Interviewer: The target is a Stage 0 sporulation protein A homolog from Eubacteriales, possibly a single domain of it.

Target sequence: MRLLVVEDEKKLCDMIAKSLHQAGYEVDTCNDGEEALDMIYAEMYDLIVLDLNLPGMDVMDILRELRKENEETKVLILSARSQIADKVDGLDAGTNDYMEKPFHLQELEARVRSLTRRKFVQKY

Starting design, a 93-residue minibinder: GYAELLKILAEKYPGEDNLEVNAYFASLLKYAKRQGLSPDEAADIFLEKLADLLKDPKVVGGLVQFAYEYVEDEDDEEIQEFAFRIVLKVIQR

The two are predicted to dock like this:
């Protein structure tokens, strides 16, 4: 299972990646939205952990680009509680789950596992 | 500044990294600033959510070491203050 973690705060990004790597996932990281788009375009991820509060880029544009050709990749949004409420009315962006900040890593791992459960790495 | 104060505390409170505690701490700092919380409000949230883990003195020491490292790399003095005030409340409880 290959994951992408998109989080502009480097220390937090690295800790999320470490937690998921220890849980058995192959994990790539990036700290900005333009790099995230490049990586999403270049690679097929099983799940993306995506911080809503990336500087300089609307996360919904990232989701739209992803969903143009990829409905299989799971997306877990990290967000402040108030921002989740704001998004409920405005966007069908193809997210699979939301998680509030601040968060426990164990809860993040549990949500990632739930979204990726019984997924085969390769079937062809 | 806050880095010097945390360095002193880090020398006094040795410990071991706890990924859960340190990740929650990091995820709280920018959230607290964005929401306009006071340092005391942020510290209360941290203690409420992590009280059980913070019973272990090694976990407390690991947090102090992590907070020092965090503040060394952080240019935003408001974030530095949040980090210091959370640590201070943890060690004073």
């Amino acid at each position: 299972m290959r994951l992408l973690v998109v989080e502009d705060e480097k220390k937090l990004c690295d800790m999320i990646a470490k937690s998921l790597h220890q849980a058995g996932y192959e994990v790539d990281t990036c700290n900005d939205g333009e790099e995230a788009l490049d990586m999403i375009y270049a690679e097929m991820y099983d799940l993306i952990v995506l911080d809503l509060n990336l500087p300089g880029m609307d996360v919904m544009d990232i989701l739209r680009e992803l969903r143009k050709e990829n409905e299989e990749t799971k997306v877990l949004i990290l967000s402040a509680r108030s921002q989740i409420a704001d998004k409920v009315d405005g966007l069908d962006a193809g997210t699979n789950d939301y998680m509030e900040k601040p968060f426990h890593l164990q809860e993040l791992e549990a949500r990632v596992r739930s979204l990726t459960r019984r997924k085969f790495v390769q079937k062809y | 500044g806050y880095a010097e104060l945390l360095k002193i505390l880090a020398e006094k409170y040795p410990g071991e990294d706890n990924l859960e505690v340190n990740a929650y701490f990091a995820s709280l700092l920018k959230y607290a600033k964005r929401q306009g919380l006071s340092p005391d409000e942020a510290a209360d949230i941290f203690l409420e959510k992590l009280a059980d883990l913070l019973k272990d003195p090694k976990v407390v020491g690991g947090l102090v070491q992590f907070a020092y490292e965090y503040v060394e790399d952080e240019d935003d003095e408001e974030i530095q203050e949040f980090a210091f005030r959370i640590v201070l409340k943890v060690i004073q409880r």

How does this design sit?

Designer: Mostly along its second helix. There, Leu19, Ala23, Tyr24 and Ser27 lie against a largely nonpolar target surface formed by Leu12, Met15 and the stretch from Pro102 to Leu105. The binder's fourth helix reaches the target's Glu9, Lys11 and Met15. All structures and binding outcomes here come from computed models of the complex, with nothing measured.

Interviewer: Does K49Q make a better binder than the starting design?

Designer: Yes, it's predicted to bind better, and it becomes the incumbent, the design to beat. Lys49, on the binder's third helix, only grazes the target's His104, while the neutral glutamine hydrogen-bonds to it. That plausibly helps, though the binder's Gln35 also gains a hydrogen bond to the target's Ser82, and its Asp73 loses packing against Lys11.

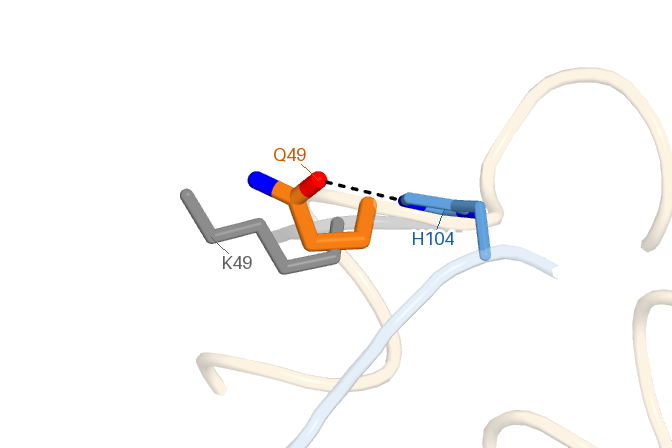
K49Q beside the target's His104, with the old side chain gray, the new one orange and target residues blue. Each close-up shows one of several predicted models, with close polar atoms joined by dashes; some don't hold up in repeat predictions, and the text doesn't count them.

Interviewer: What about Y31L? Is it worth making?

Designer: Probably not; binding is predicted to fall sharply. Tyr31, on the second helix, rests against the target's Ala80, Lys101 and Pro102. With leucine, which is shorter and has no polar tip, the model finds no reliable placement for the binder.

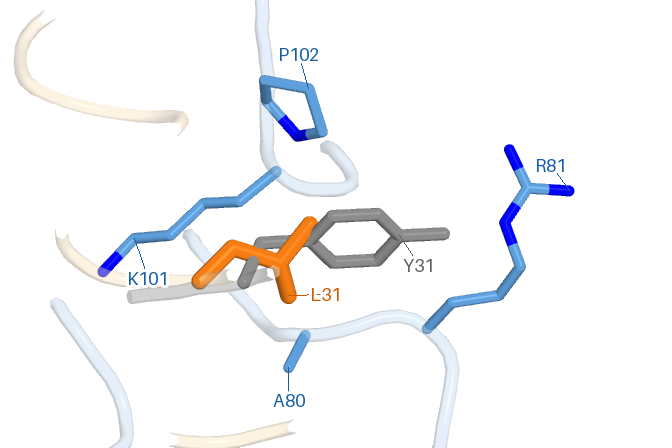
Y31L with the target's Ala80, Arg81, Lys101 and Pro102.

Interviewer: If I introduce L19E, does binding go down?

Designer: Yes, the predicted drop is large. Leu19, on the same helix, packs against the target's Met15, Lys18, Ser19 and Leu105. Glutamate leaves the binding mode uncertain. Presumably, putting a charge against methionine and leucine costs more than the nearby lysine can repay.

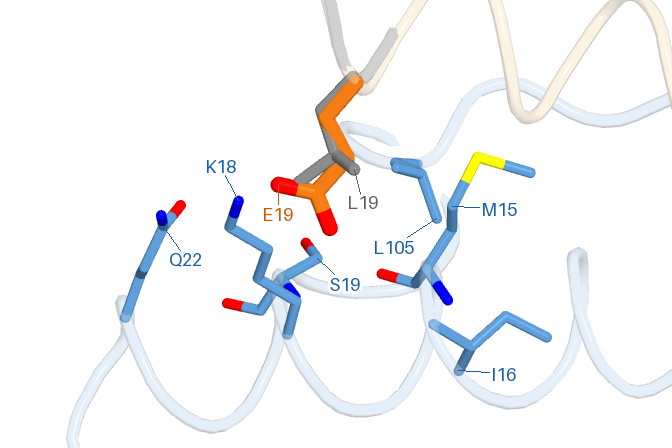
L19E laid onto the earlier design's pose, among the target's Met15, Ile16, Lys18, Ser19, Gln22 and Leu105.

Interviewer: Give me a call on Y31F: keep, cut, or indifferent?

Designer: Cut; modelled binding worsens. The ring still meets the target's Lys101 and Pro102, but trades Ala80 for Arg81. Phenylalanine lacks only tyrosine's hydroxyl, so that polar tip may matter, although no hydrogen bond from it appears in the model.

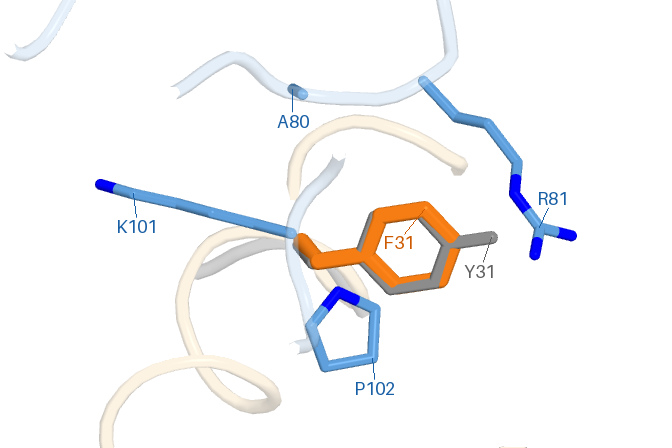
Y31F with the target's Ala80, Arg81, Lys101 and Pro102.

Interviewer: Is the E20L variant worse at binding than the incumbent?

Designer: Yes, far worse in the prediction. Glu20, on the second helix, hydrogen-bonds to the target's backbone at Leu105 and Gln106. Exposed backbone amides near the start of a helix are natural partners for a carboxylate. Leucine cannot accept those bonds, which likely explains why no convincing complex emerges.

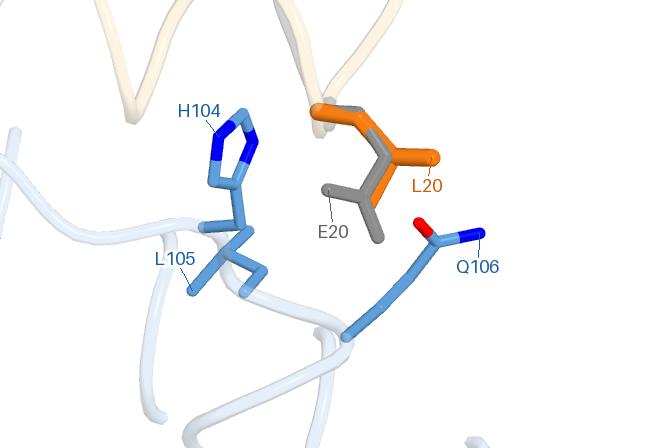
E20L beside the target's His104, Leu105 and Gln106.

Interviewer: Does F66D give a better binder?

Designer: No, a poorer one is predicted. Phe66, on the fourth helix, lies against the target's Lys11 and Met15. Aspartate could in principle pair with the lysine, but the variant has no dependable pose. I suspect the loss of nonpolar cover over Met15.

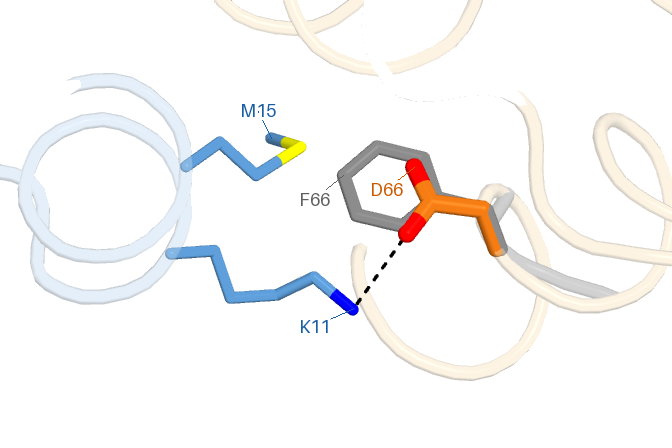
F66D next to the target's Lys11 and Met15.

Interviewer: Would E69Y be worthwhile?

Designer: Probably, yes. A large gain in binding is predicted, and this is the new incumbent. Glu69, also on the fourth helix, hardly reaches the target's Lys11. Tyrosine packs against it, while the binder's Phe66 gives up that contact. A lysine has a long hydrocarbon stem, and a ring against it seems to offer more than a loosely placed opposite charge.

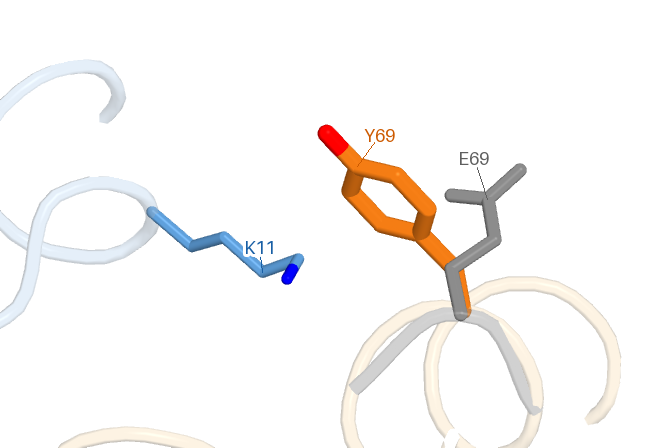
E69Y beside the target's Lys11.

Interviewer: Does binding drop with Y24I?

Designer: Yes, steeply, according to the model. Tyr24, in the middle of the second helix, spans the target's Pro102, Phe103 and His104. With isoleucine, the docking becomes unreliable. A short, branched side chain probably cannot cover that loop as a flat ring does.

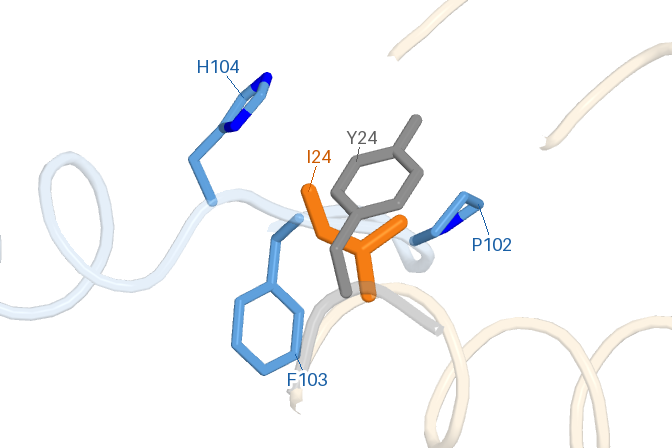
Y24I against the target's Pro102, Phe103 and His104.

Interviewer: What's your call on A23R?

Designer: Cut; predicted binding is much worse. The binder's Ala23 tucks against the target's Met15 and Leu105. Arginine brings both bulk and charge to that close nonpolar contact, and either could explain why the model cannot settle on a pose.

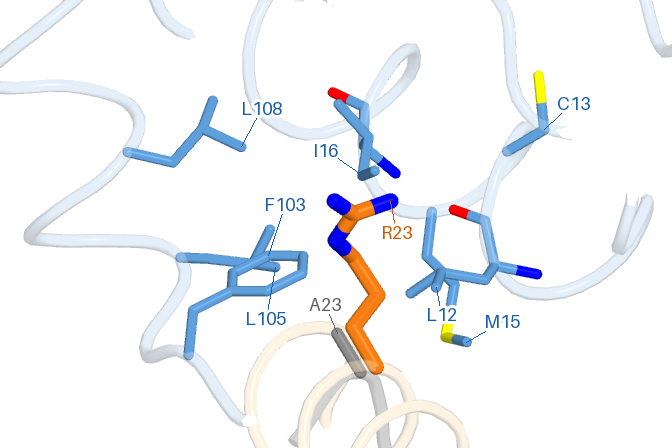
A23R laid onto the earlier design's pose, among the target's Leu12, Cys13, Met15, Ile16, Phe103, Leu105 and Leu108.

Interviewer: Is A23Q worse than the incumbent?

Designer: Yes, it's predicted to be far worse, again without a trustworthy pose. Glutamine is neutral, so charge alone cannot account for both results. The space by the target's Met15 and Leu105 appears to need something small, nonpolar, or both.

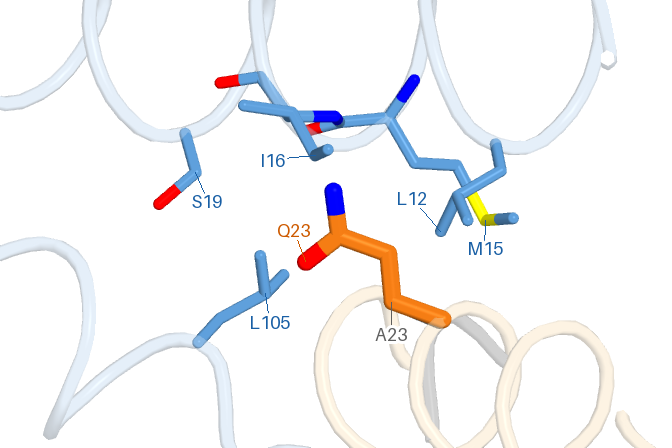
A23Q laid onto the earlier design's pose, among the target's Leu12, Met15, Ile16, Ser19 and Leu105.

Interviewer: Is the S27L version a better binder?

Designer: No, it's predicted to be poorer. Ser27, on the second helix, touches the target's Leu12, Pro102 and Phe103 and hydrogen-bonds to the Phe103 backbone. Leucine keeps the packing and adds Lys101, and the binder's Tyr69 gains a backbone hydrogen bond with Lys11. But the bond to Phe103 is gone, which may leave a polar backbone group covered and unpaired.

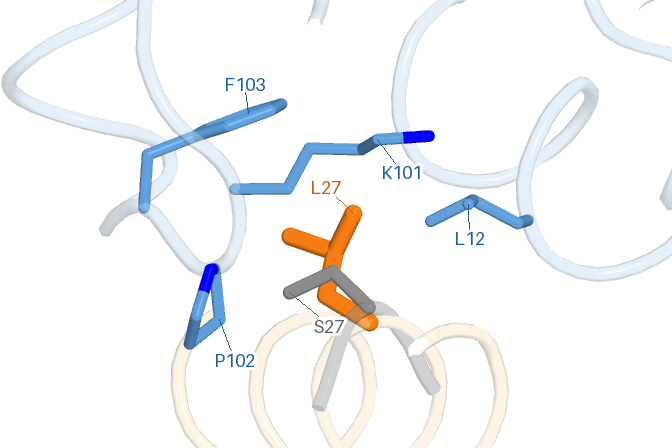
S27L with the target's Leu12, Lys101, Pro102 and Phe103.

Interviewer: Is Q35I worth having?

Designer: Probably not; binding is expected to fall. In the current incumbent, Gln35, on the second helix, only brushes the target's Ala80 and Ser82, and isoleucine does the same. Elsewhere the binder actually gains packing on Ala80 and backbone hydrogen bonds with Lys11, so the contacts don't explain the loss.

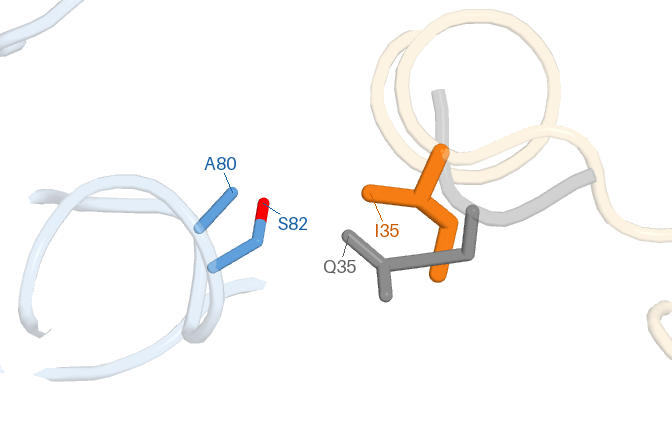
Q35I near the target's Ala80 and Ser82.

Interviewer: If I make S27Q, does binding go down?

Designer: No, it's predicted to go up, making this the incumbent. Like serine, glutamine packs against the target's Leu12, Pro102 and Phe103 and hydrogen-bonds to the Phe103 backbone. Its neighbors adjust: the binder's Arg34 meets Ala80 and Tyr69 gains a backbone hydrogen bond with Lys11, while Ala26, Leu28 and Tyr31 shed some packing. My inference is that a longer side chain fills the site better, provided it keeps the bond to Phe103.

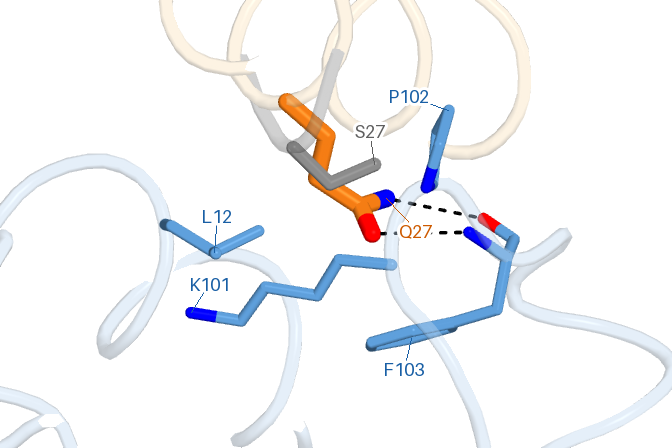
S27Q with the target's Leu12, Lys101, Pro102 and Phe103.

Interviewer: Keep, cut, or indifferent on Q27F?

Designer: Cut; computed binding worsens greatly. The ring keeps glutamine's packing partners and reaches the target's Ile16 too. The binder's Leu19 picks up Leu105, and its Lys30 forms salt bridges with Glu7 and Asp8. Yet, as with leucine here, the hydrogen bond to Phe103 disappears, and the added contacts apparently cannot replace it.

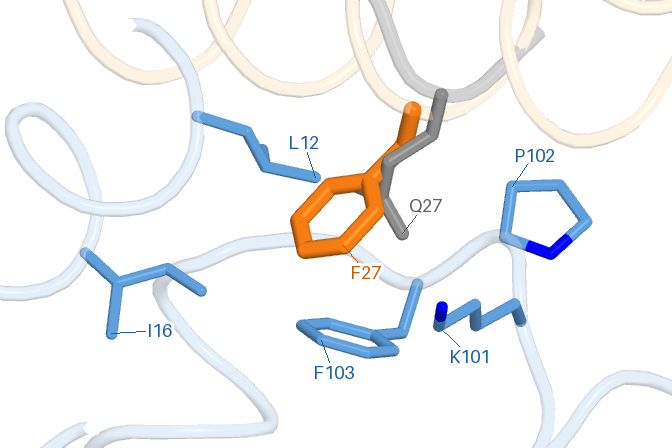
Q27F with the target's Leu12, Ile16, Lys101, Pro102 and Phe103.

Interviewer: Does Y70F bind worse than the incumbent?

Designer: No, they're comparable in the prediction, so the incumbent stays. Tyr70, on the fourth helix, packs against and hydrogen-bonds to the target's Glu9. Phenylalanine gives that up and merely skims Lys11, and the binder's Tyr69 loses its backbone bond. These hydrogen bonds seem to add little, perhaps because water can replace them.

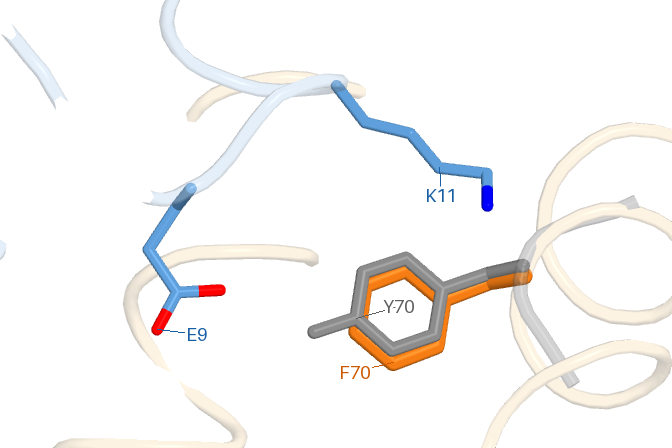
Y70F near the target's Glu9 and Lys11.

Interviewer: Does Y31Q make a better binder?

Designer: No, predicted binding is on par, and the substitution isn't carried forward. The binder's Tyr31 now packs only against the target's Pro102, while glutamine reaches Ala80 and Lys101 as well. So a ring isn't essential here. A polar tip, shared by tyrosine and glutamine but missing from leucine and phenylalanine, would fit all these results, though those nonpolar substitutions belong to an earlier incumbent.

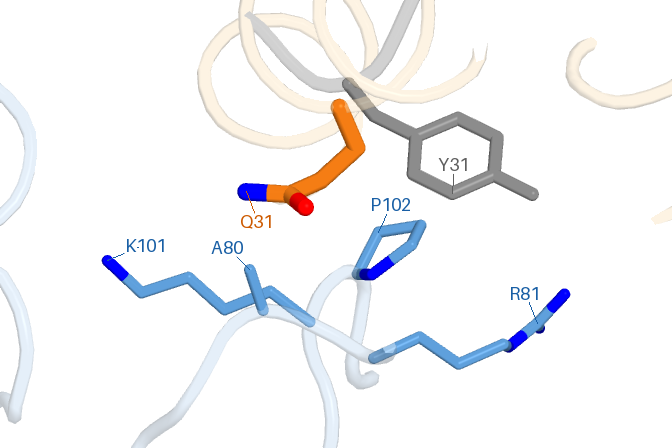
Y31Q with the target's Ala80, Arg81, Lys101 and Pro102.

Interviewer: And is R34Q worth it?

Designer: Not for binding; no real change is expected, and the incumbent stands. Arg34, on the second helix, leans on the target's Ala80, which glutamine scarcely reaches. Neither that contact nor the positive charge seems to matter much.

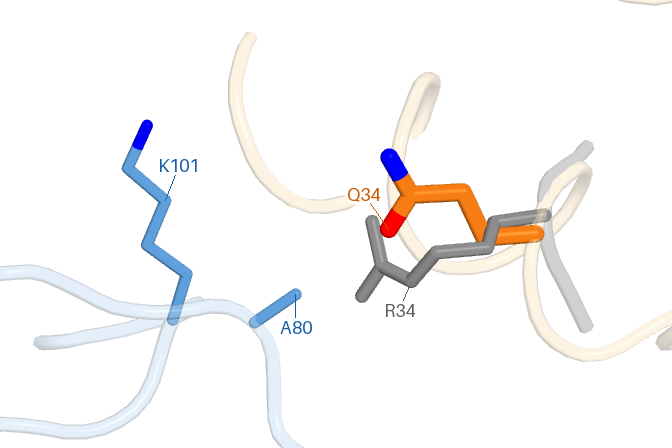
R34Q near the target's Ala80 and Lys101.

Interviewer: Which design comes out best overall?

Designer: The one carrying K49Q, E69Y and S27Q. Its modelled interface is confident, and it's predicted to bind far better than the start.

Final sequence: GYAELLKILAEKYPGEDNLEVNAYFAQLLKYAKRQGLSPDEAADIFLEQLADLLKDPKVVGGLVQFAYYYVEDEDDEEIQEFAFRIVLKVIQR

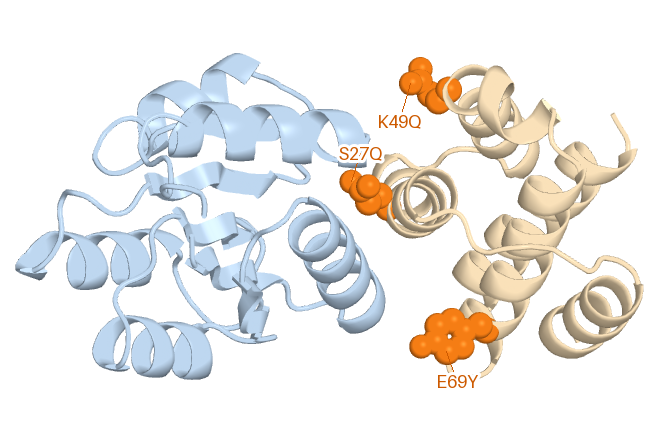
The whole final complex, with the target pale blue, the binder pale orange and the side chains that differ from the start as orange spheres.

Interviewer: So what does this target want from a binder?

Designer: The predictions favor a helix that combines close nonpolar packing with hydrogen bonds to the target's backbone. On the binder, that means nonpolar Leu19 and small Ala23 against the target's Met15, and the ring of Tyr24 across Pro102 to His104. It also means Glu20 bonding to the backbone of Leu105 and Gln106, and a side chain at 27 that bonds to the backbone of Phe103, with glutamine preferred over serine.

Around that core, they favor binder Gln49 by the target's His104, Phe66 over Met15 and Tyr69 against Lys11. Binder position 31 takes tyrosine or glutamine, while 34 and 70 tolerate the modest substitutions tried.

The things to avoid are acidic side chains at binder positions 19 and 66, long polar ones at 23, isoleucine at 24 or 35, and purely nonpolar replacements at 20, 27 and 31. In these models, extra packing at 27 does not make up for losing the hydrogen bond to the target's backbone.